The target, a TIR domain-containing protein from Peptococcus (possibly just one domain of it): MILLYKPAVGEERDLALAFLSRVKLAHRVLPDEAAGHTLGALMDGAEGDSGLAAEASAIIFSDDFTEEDVRRILDLIMETGLRFQVPILLTADNRDRRLADILEEITSQQAFIGALAHLQQLIDAVGRLNEKDYDPDKWSELKIAIADANDTLADLVGEDAEAAARARDEIVPRRDALAKSMERLLSYRGPNQ

The starting design, a 63-residue minibinder: MYYIEKFRRILRKLYSEIRRLKKKGGDSGTSENLEILEIILKAVLKFLFKNYPKEYIKVIKEL

Co-folded model of the target and the binder:
Amino acid sequence: MILLYKPAVGEERDLALAFLSRVKLAHRVLPDEAAGHTLGALMDGAEGDSGLAAEASAIIFSDDFTEEDVRRILDLIMETGLRFQVPILLTADNRDRRLADILEEITSQQAFIGALAHLQQLIDAVGRLNEKDYDPDKWSELKIAIADANDTLADLVGEDAEAAARARDEIVPRRDALAKSMERLLSYRGPNQ
Amino acid sequence: MYYIEKFRRILRKLYSEIRRLKKKGGDSGTSENLEILEIILKAVLKFLFKNYPKEYIKVIKEL
Repeated sequence: MILLYKPAVGEERDLALAFLSRVKLAHRVLPDEAAGHTLGALMDGAEGDSGLAAEASAIIFSDDFTEEDVRRILDLIMETGLRFQVPILLTADNRDRRLADILEEITSQQAFIGALAHLQQLIDAVGRLNEKDYDPDKWSELKIAIADANDTLADLVGEDAEAAARARDEIVPRRDALAKSMERLLSYRGPNQ
Repeated sequence: MYYIEKFRRILRKLYSEIRRLKKKGGDSGTSENLEILEIILKAVLKFLFKNYPKEYIKVIKEL
């Protein structure tokens, strides 16, 4: 069984549903207010009577699929143009979890890891810049934003669990601040430009 | 899993850039960048081990 939560309406969805029907993969589109049910209950036929909706889209595979099956089927669905934010494989460990709780956790994790990847890209980009080519005040702002991000990263990997938890929540804002500082720097190149 | 491939890509890029900067060596800008990238690597590994320990083992063996 494949459950589709908030598949974006359009041709891509129609193609993906036709594909699933053609290859005889059992599937069901969930109502928006299904997110209050557990994954197990949804696989057993629960629908919109949970009264809870989530913002993210998901595709949920029953526990008879392997990880390889999931990857292959997702690749074929993505060829139609249809995208999901959260692919889920049902397991004994996640069966009793509510869809809404899984979606919030996974999207928060995706945002956190995306911010770390973006910080890496920004640090790499800064390493290719020469301070003398840029406005000194904007360069100083960039250095402050880098120092702030580095301090948050240090807390994140440190031994103080409370400081690490606060740092976890600050990574996305620190990435945003560094990205904006870079944008300002590159927009106001110094007199040597 | 789909987001495990995102972890693999991030880690491979981090290791590659860290190795490049270590070979380049020497200047203070390189040393600052290297220090920050190593902390980012630790953060990604800590997160992966805490939340996805089975996937952590798979990914580390590939690197």

The site was mainly helical. The target's I113, L116, L119, I123, L153 and V157 offered nonpolar surface, with the polar Q109, Q120, D124, K143 and N150 alongside. The binder laid its first two helices against this surface, and Y52, in a loop, hydrogen bonded to the target's Q109.

All structures and binding effects described here were computed, not measured. Each variant was made from and compared with the template, the best design up to that point. Mutations always refer to binder residues.

## Variant 1: K58R

K58R exchanged one positive side chain for another in helix 3, where the lysine had no persistent contact with the target. Predicted binding was weaker, and the starting design remained the template. The variant could not be placed reliably on the target, and the contacts did not explain why so mild a change mattered.

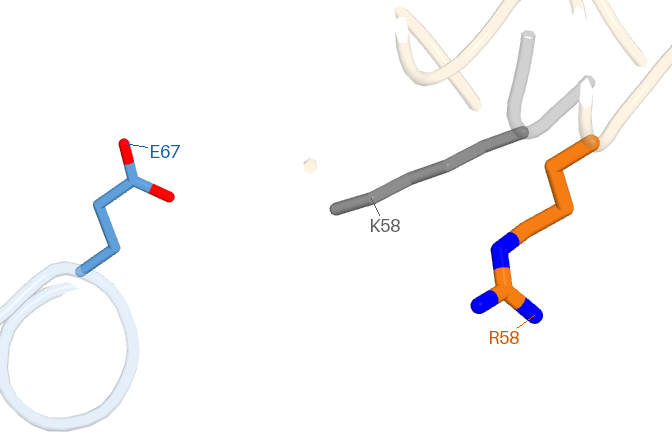
K58R near the target's E67, with the old side chain in gray, the new one in orange and target residues in blue. In every panel, a dashed line is a polar contact in that particular model; the text follows the consensus of the predictions, so the two can differ.

## Variant 2: F47K

F47, in helix 2, rested against the target's Q109, F112 and I113. With F47K the modelled interface deteriorated sharply, and the mutation was dropped. No dependable binding mode emerged. A flexible, charged lysine was probably a poor substitute for a broad ring covering mostly nonpolar surface.

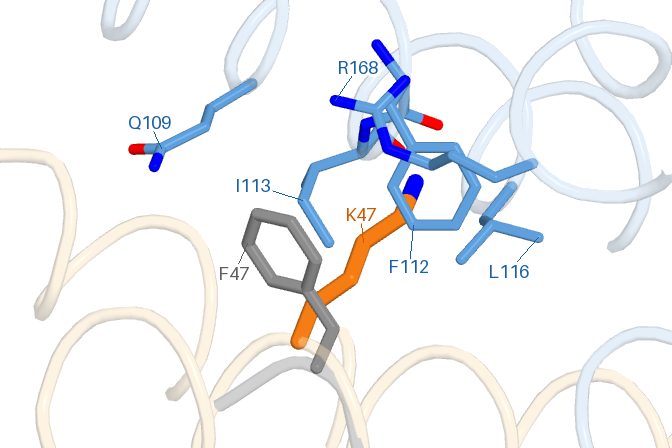
F47K, overlaid on the template's pose, with the target's Q109, F112, I113 and L116.

## Variant 3: L37F and F47M

L37F enlarged a helix 2 residue that touched the target's Q120 and I123, while F47M replaced the ring beside Q109, F112 and I113. The variant was predicted to bind much more weakly and was discarded. Its position on the target was uncertain. Crowding at 37 or loss of the ring at 47 could have been responsible, but the two were not tested separately.

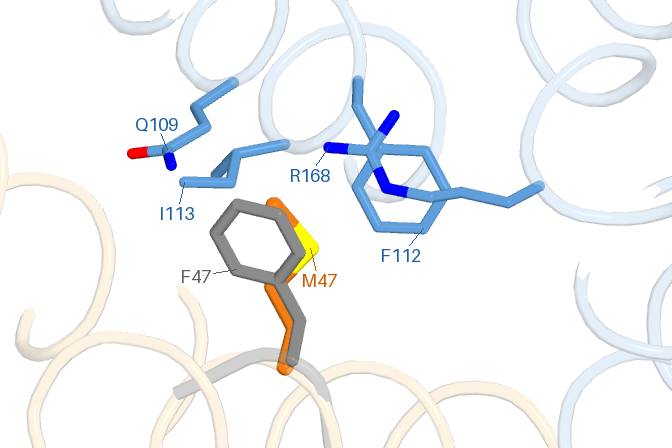
F47M with the target's Q109, F112, I113 and R168.

## Variant 4: A43R

A43R put a long, charged side chain in place of a helix 2 methyl group that met the target's L116. Predicted binding was far weaker, so alanine stayed. The complex had no well-defined arrangement. Alanine lets a helix approach its partner closely, and there may have been no room for more.

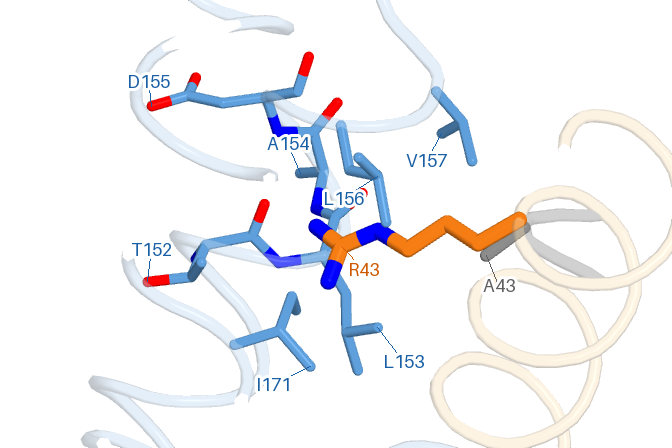
A43R, overlaid on the template's pose, with target residues including L153, L156 and V157.

## Variant 5: I40H

I40 sat midway along helix 2, against the target's L119, Q120 and L153. I40H made the modelled interface deteriorate badly and was not kept. The histidine variant could not be positioned with confidence. Its flat, polar ring presumably fitted between the target's leucines less well than a branched hydrocarbon did.

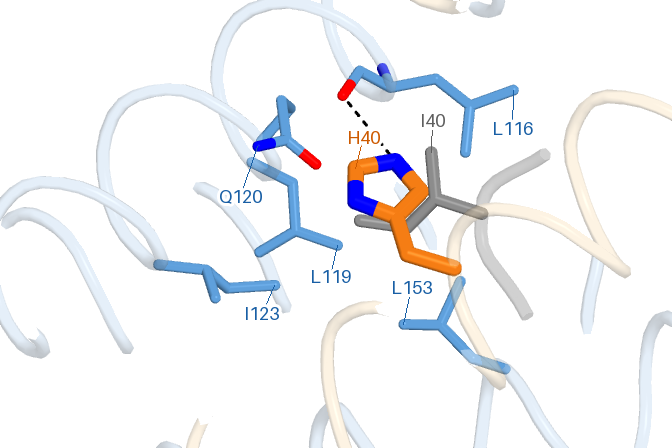
I40H among the target's L116, L119, Q120, I123 and L153.

## Variant 6: A43L

A43L added uncharged bulk to the alanine that touched the target's L116. This variant was predicted to bind far more weakly, and the template stood. Again no reliable complex emerged. Since leucine and arginine both fared poorly, size was a likelier problem at 43 than charge alone.

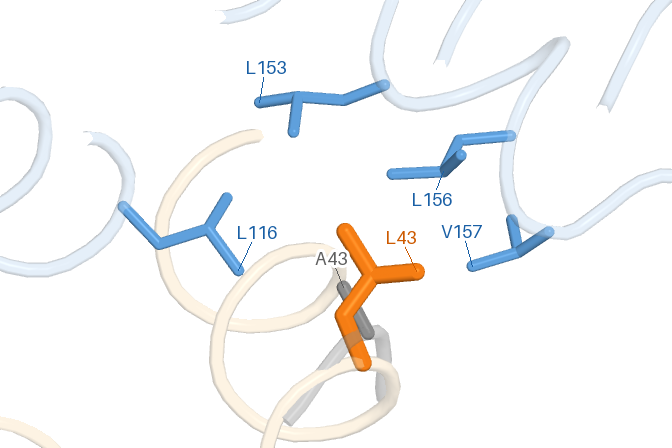
A43L with the target's L116, L153, L156 and V157.

## Variant 7: E32F

E32, early in helix 2, formed a salt bridge with the target's K143. Under E32F, predicted binding became much weaker, and the glutamate was retained. The binder's placement was left in doubt. Phenylalanine could not supply the negative charge, which may have helped to secure this end of the helix.

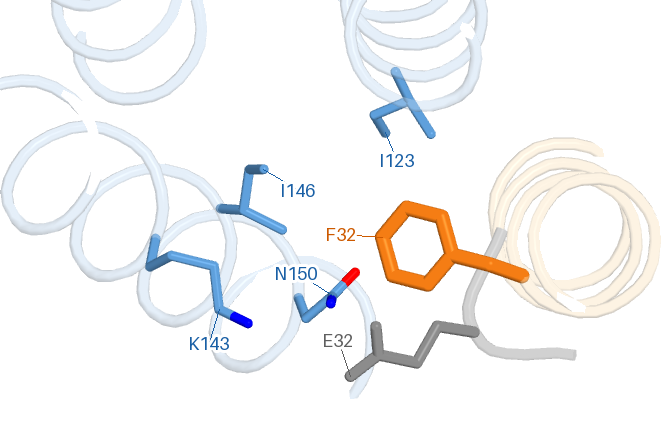
E32F with the target's I123, K143, I146 and N150.

## Variant 8: L37H

L37H introduced a polar ring where leucine had touched the target's Q120 and I123. The modelled interface improved, and this variant became the template. H37 kept both contacts, hydrogen bonded to Q120 and also reached D124. Histidine probably suited this partly polar patch because it could both cover surface and pair with an amide.

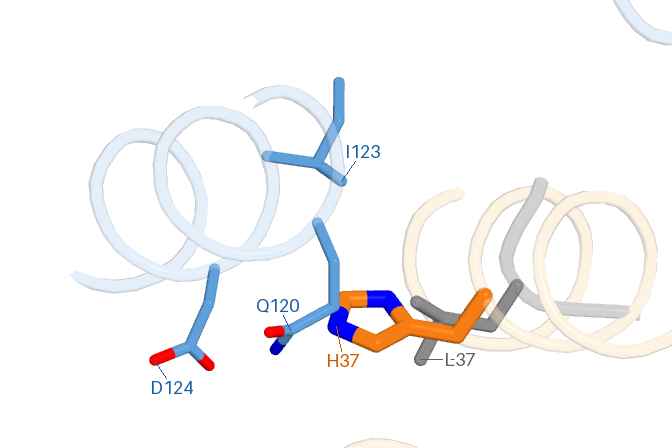
L37H with the target's Q120, I123 and D124.

## Variant 9: F7L

F7L shrank a helix 1 residue that lay against the target's I113. The variant was predicted to bind more weakly and was set aside. L7 still touched I113, and the binder's M1 gained contact with the target's V70. However, the salt bridge from E32 to K143 disappeared, as did the packing of Y52 against Q109. These remote changes suggested a shift of the whole binder, since the local contacts did not explain the result.

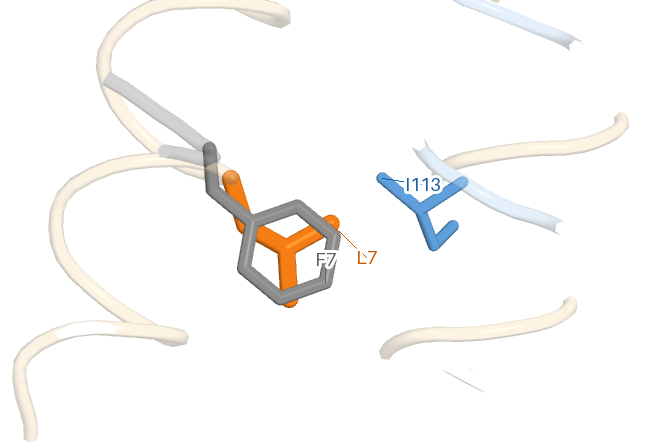
F7L beside the target's I113.

## Variant 10: Y2F and F7A

In helix 1, Y2F removed the hydroxyl from a ring touching the target's P87, and F7A removed the ring that met I113. Predicted binding was essentially unchanged, and neither mutation was adopted. F2 still touched P87, whereas A7 made no lasting contact. The ring at 7 therefore seemed dispensable here, although Y2F might have offset its loss. Side-chain size alone could not account for both F7L and this result.

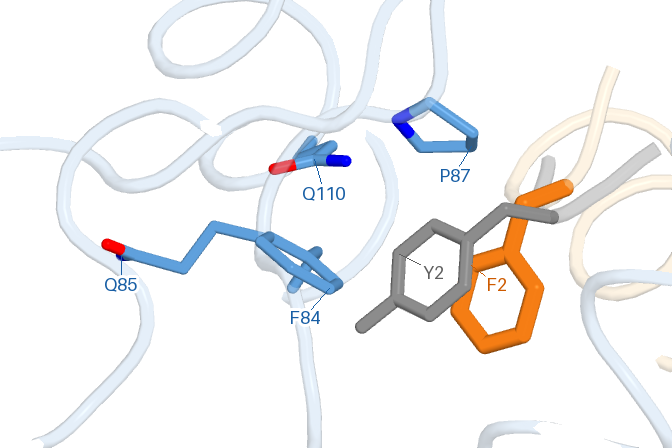
Y2F with the target's F84, Q85, P87 and Q110.

## Variant 11: I40V and V44F

In helix 2, I40V shortened the residue contacting the target's L119, Q120 and L153, and V44F enlarged the one contacting L116. The modelled interface deteriorated, leaving the template as it was. V40 no longer reached L119, while F44 spread across I113, L116 and A117. The binder's I10 lost its contact with A117, and E32 its salt bridge to K143. A gap at 40, displacement by the ring at 44, or both may have outweighed the added contacts.

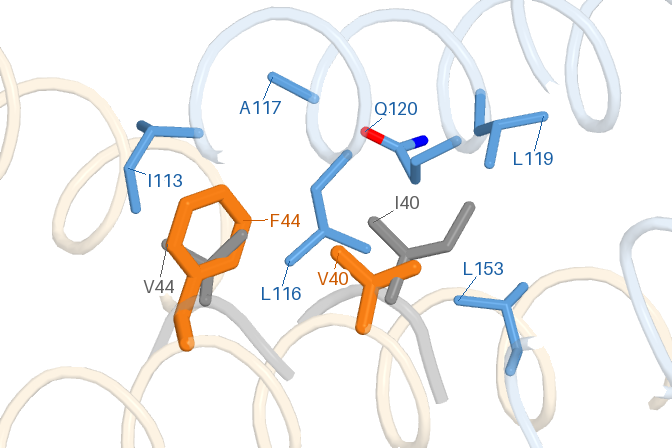
I40V and V44F with the target's I113, L116, A117, L119, Q120 and L153.

## Variant 12: I39K

I39K placed a charged side chain in helix 2, where isoleucine had touched the target's L153 and V157. Predicted binding was much stronger, and the mutation joined L37H in the template. K39 lay along L153 and A154 and hydrogen bonded to N150, which the binder's I36 now also touched. Hydrogen bonds from H37 to Q120 and from K46 to the G158 backbone were lost. Lysine likely suited this spot because its hydrocarbon stem could cover nonpolar surface while its amino group reached a polar partner.

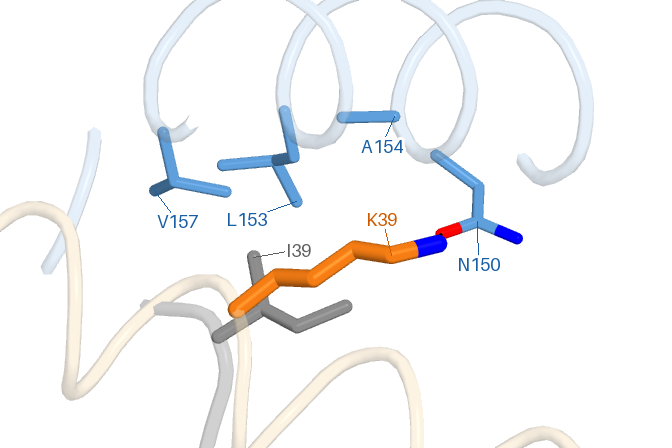
I39K with the target's N150, L153, A154 and V157.

## Variant 13: A43M and K46H

A43M lengthened the alanine now touching the target's L116 and L156. K46H replaced a helix 2 lysine that hydrogen bonded to the L156 backbone. Together they made predicted binding far weaker, and both were rejected. No trustworthy placement was found. The result agreed with limited room at 43, though the shorter histidine might also have missed the backbone.

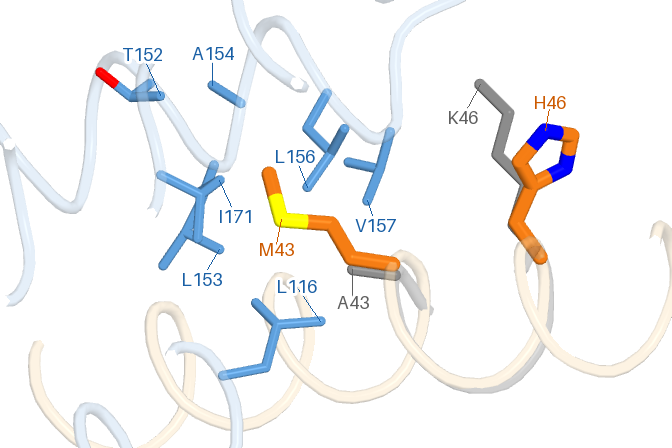
A43M and K46H, overlaid on the template's pose, with target residues including L116, L153, L156 and V157.

## Variant 14: Y3L and I10L

Both mutations lay in helix 1. Y3L replaced a tyrosine that touched the target's I106 and hydrogen bonded to Q110, while I10L reshaped the residue beside A117. The variant was predicted to bind more tightly and became the template.

L3 contacted Q109 and Q110, and L10 spanned I113, L116 and A117. The binder's R20 gained a salt bridge to D124, and the hydrogen bonds from H37 to Q120 and K46 to G158 returned. Meanwhile E17 no longer packed against D124, H37 lost a hydrogen bond to that aspartate, and A43 lost contact with L116. Helix 1 may have settled into a better fit, but neither mutation could be credited alone.

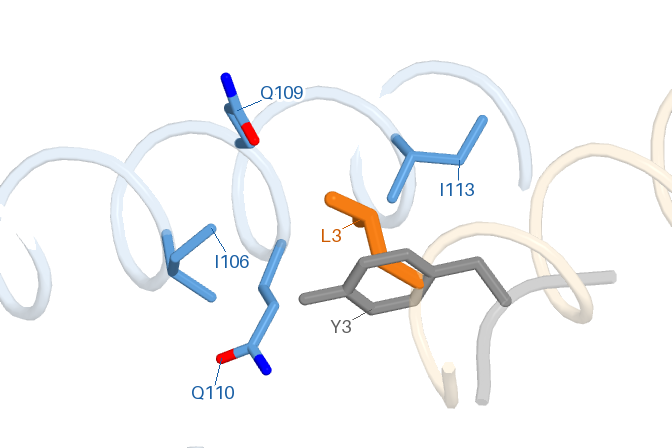
Y3L with the target's I106, Q109, Q110 and I113.

## Variant 15: H37L and N51K

H37L restored leucine where histidine touched the target's I123 and hydrogen bonded to Q120. N51K changed a helix 2 residue that only grazed Q109. The modelled interface deteriorated markedly, so the template was kept. L37 touched Q120 and I123 without the hydrogen bond, and K51 remained marginal. Also lost were the R20 salt bridge to D124 and the packing of K13 against Q120 and Y52 against Q109. Given variant 8, removing histidine was the likelier cause, although N51K may have contributed.

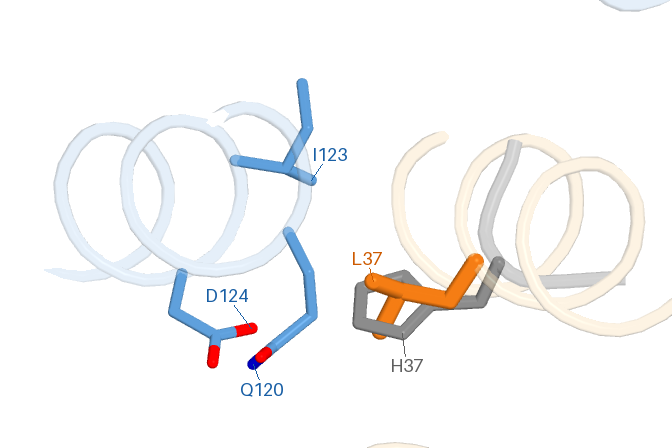
H37L with the target's Q120, I123 and D124.

## The resulting design

The best design was variant 14, carrying Y3L, I10L, L37H and I39K: MYLIEKFRRLLRKLYSEIRRLKKKGGDSGTSENLEIHEKILKAVLKFLFKNYPKEYIKVIKEL

It was predicted to bind much more tightly than the starting design, and its interface was modelled with confidence.

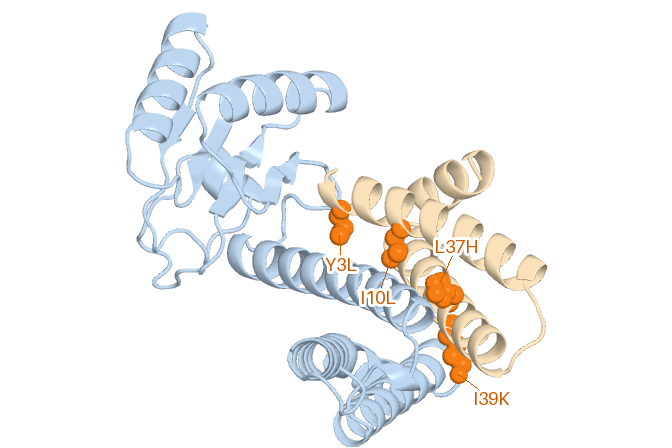
The final complex, with the target in pale blue, the binder in pale orange and the mutated side chains as orange spheres.

## What this target wanted

The predictions favored a nonpolar center on the binder's helix 2: isoleucine at 40 against the target's L119 and L153, a small alanine at 43 beside L156, and phenylalanine at 47 against Q109 and F112. On helix 1, leucines at 3 and 10 were favored as a pair, covering target residues from Q109 to A117.

Around that center, the predictions favored polar side chains with partners on the target: histidine at 37 for Q120, lysine at 39 for N150 and glutamate at 32 for K143. Contacts from R20 to D124, K46 to the L156 and G158 backbone, and Y52 to Q109 were present too, but were never tested alone.

The changes to avoid, by these predictions, were bulk at 43, a polar ring at 40, a charge at 47 and loss of the acid at 32. At 37 and 39, side chains that could both cover surface and hydrogen bond were favored over purely nonpolar ones.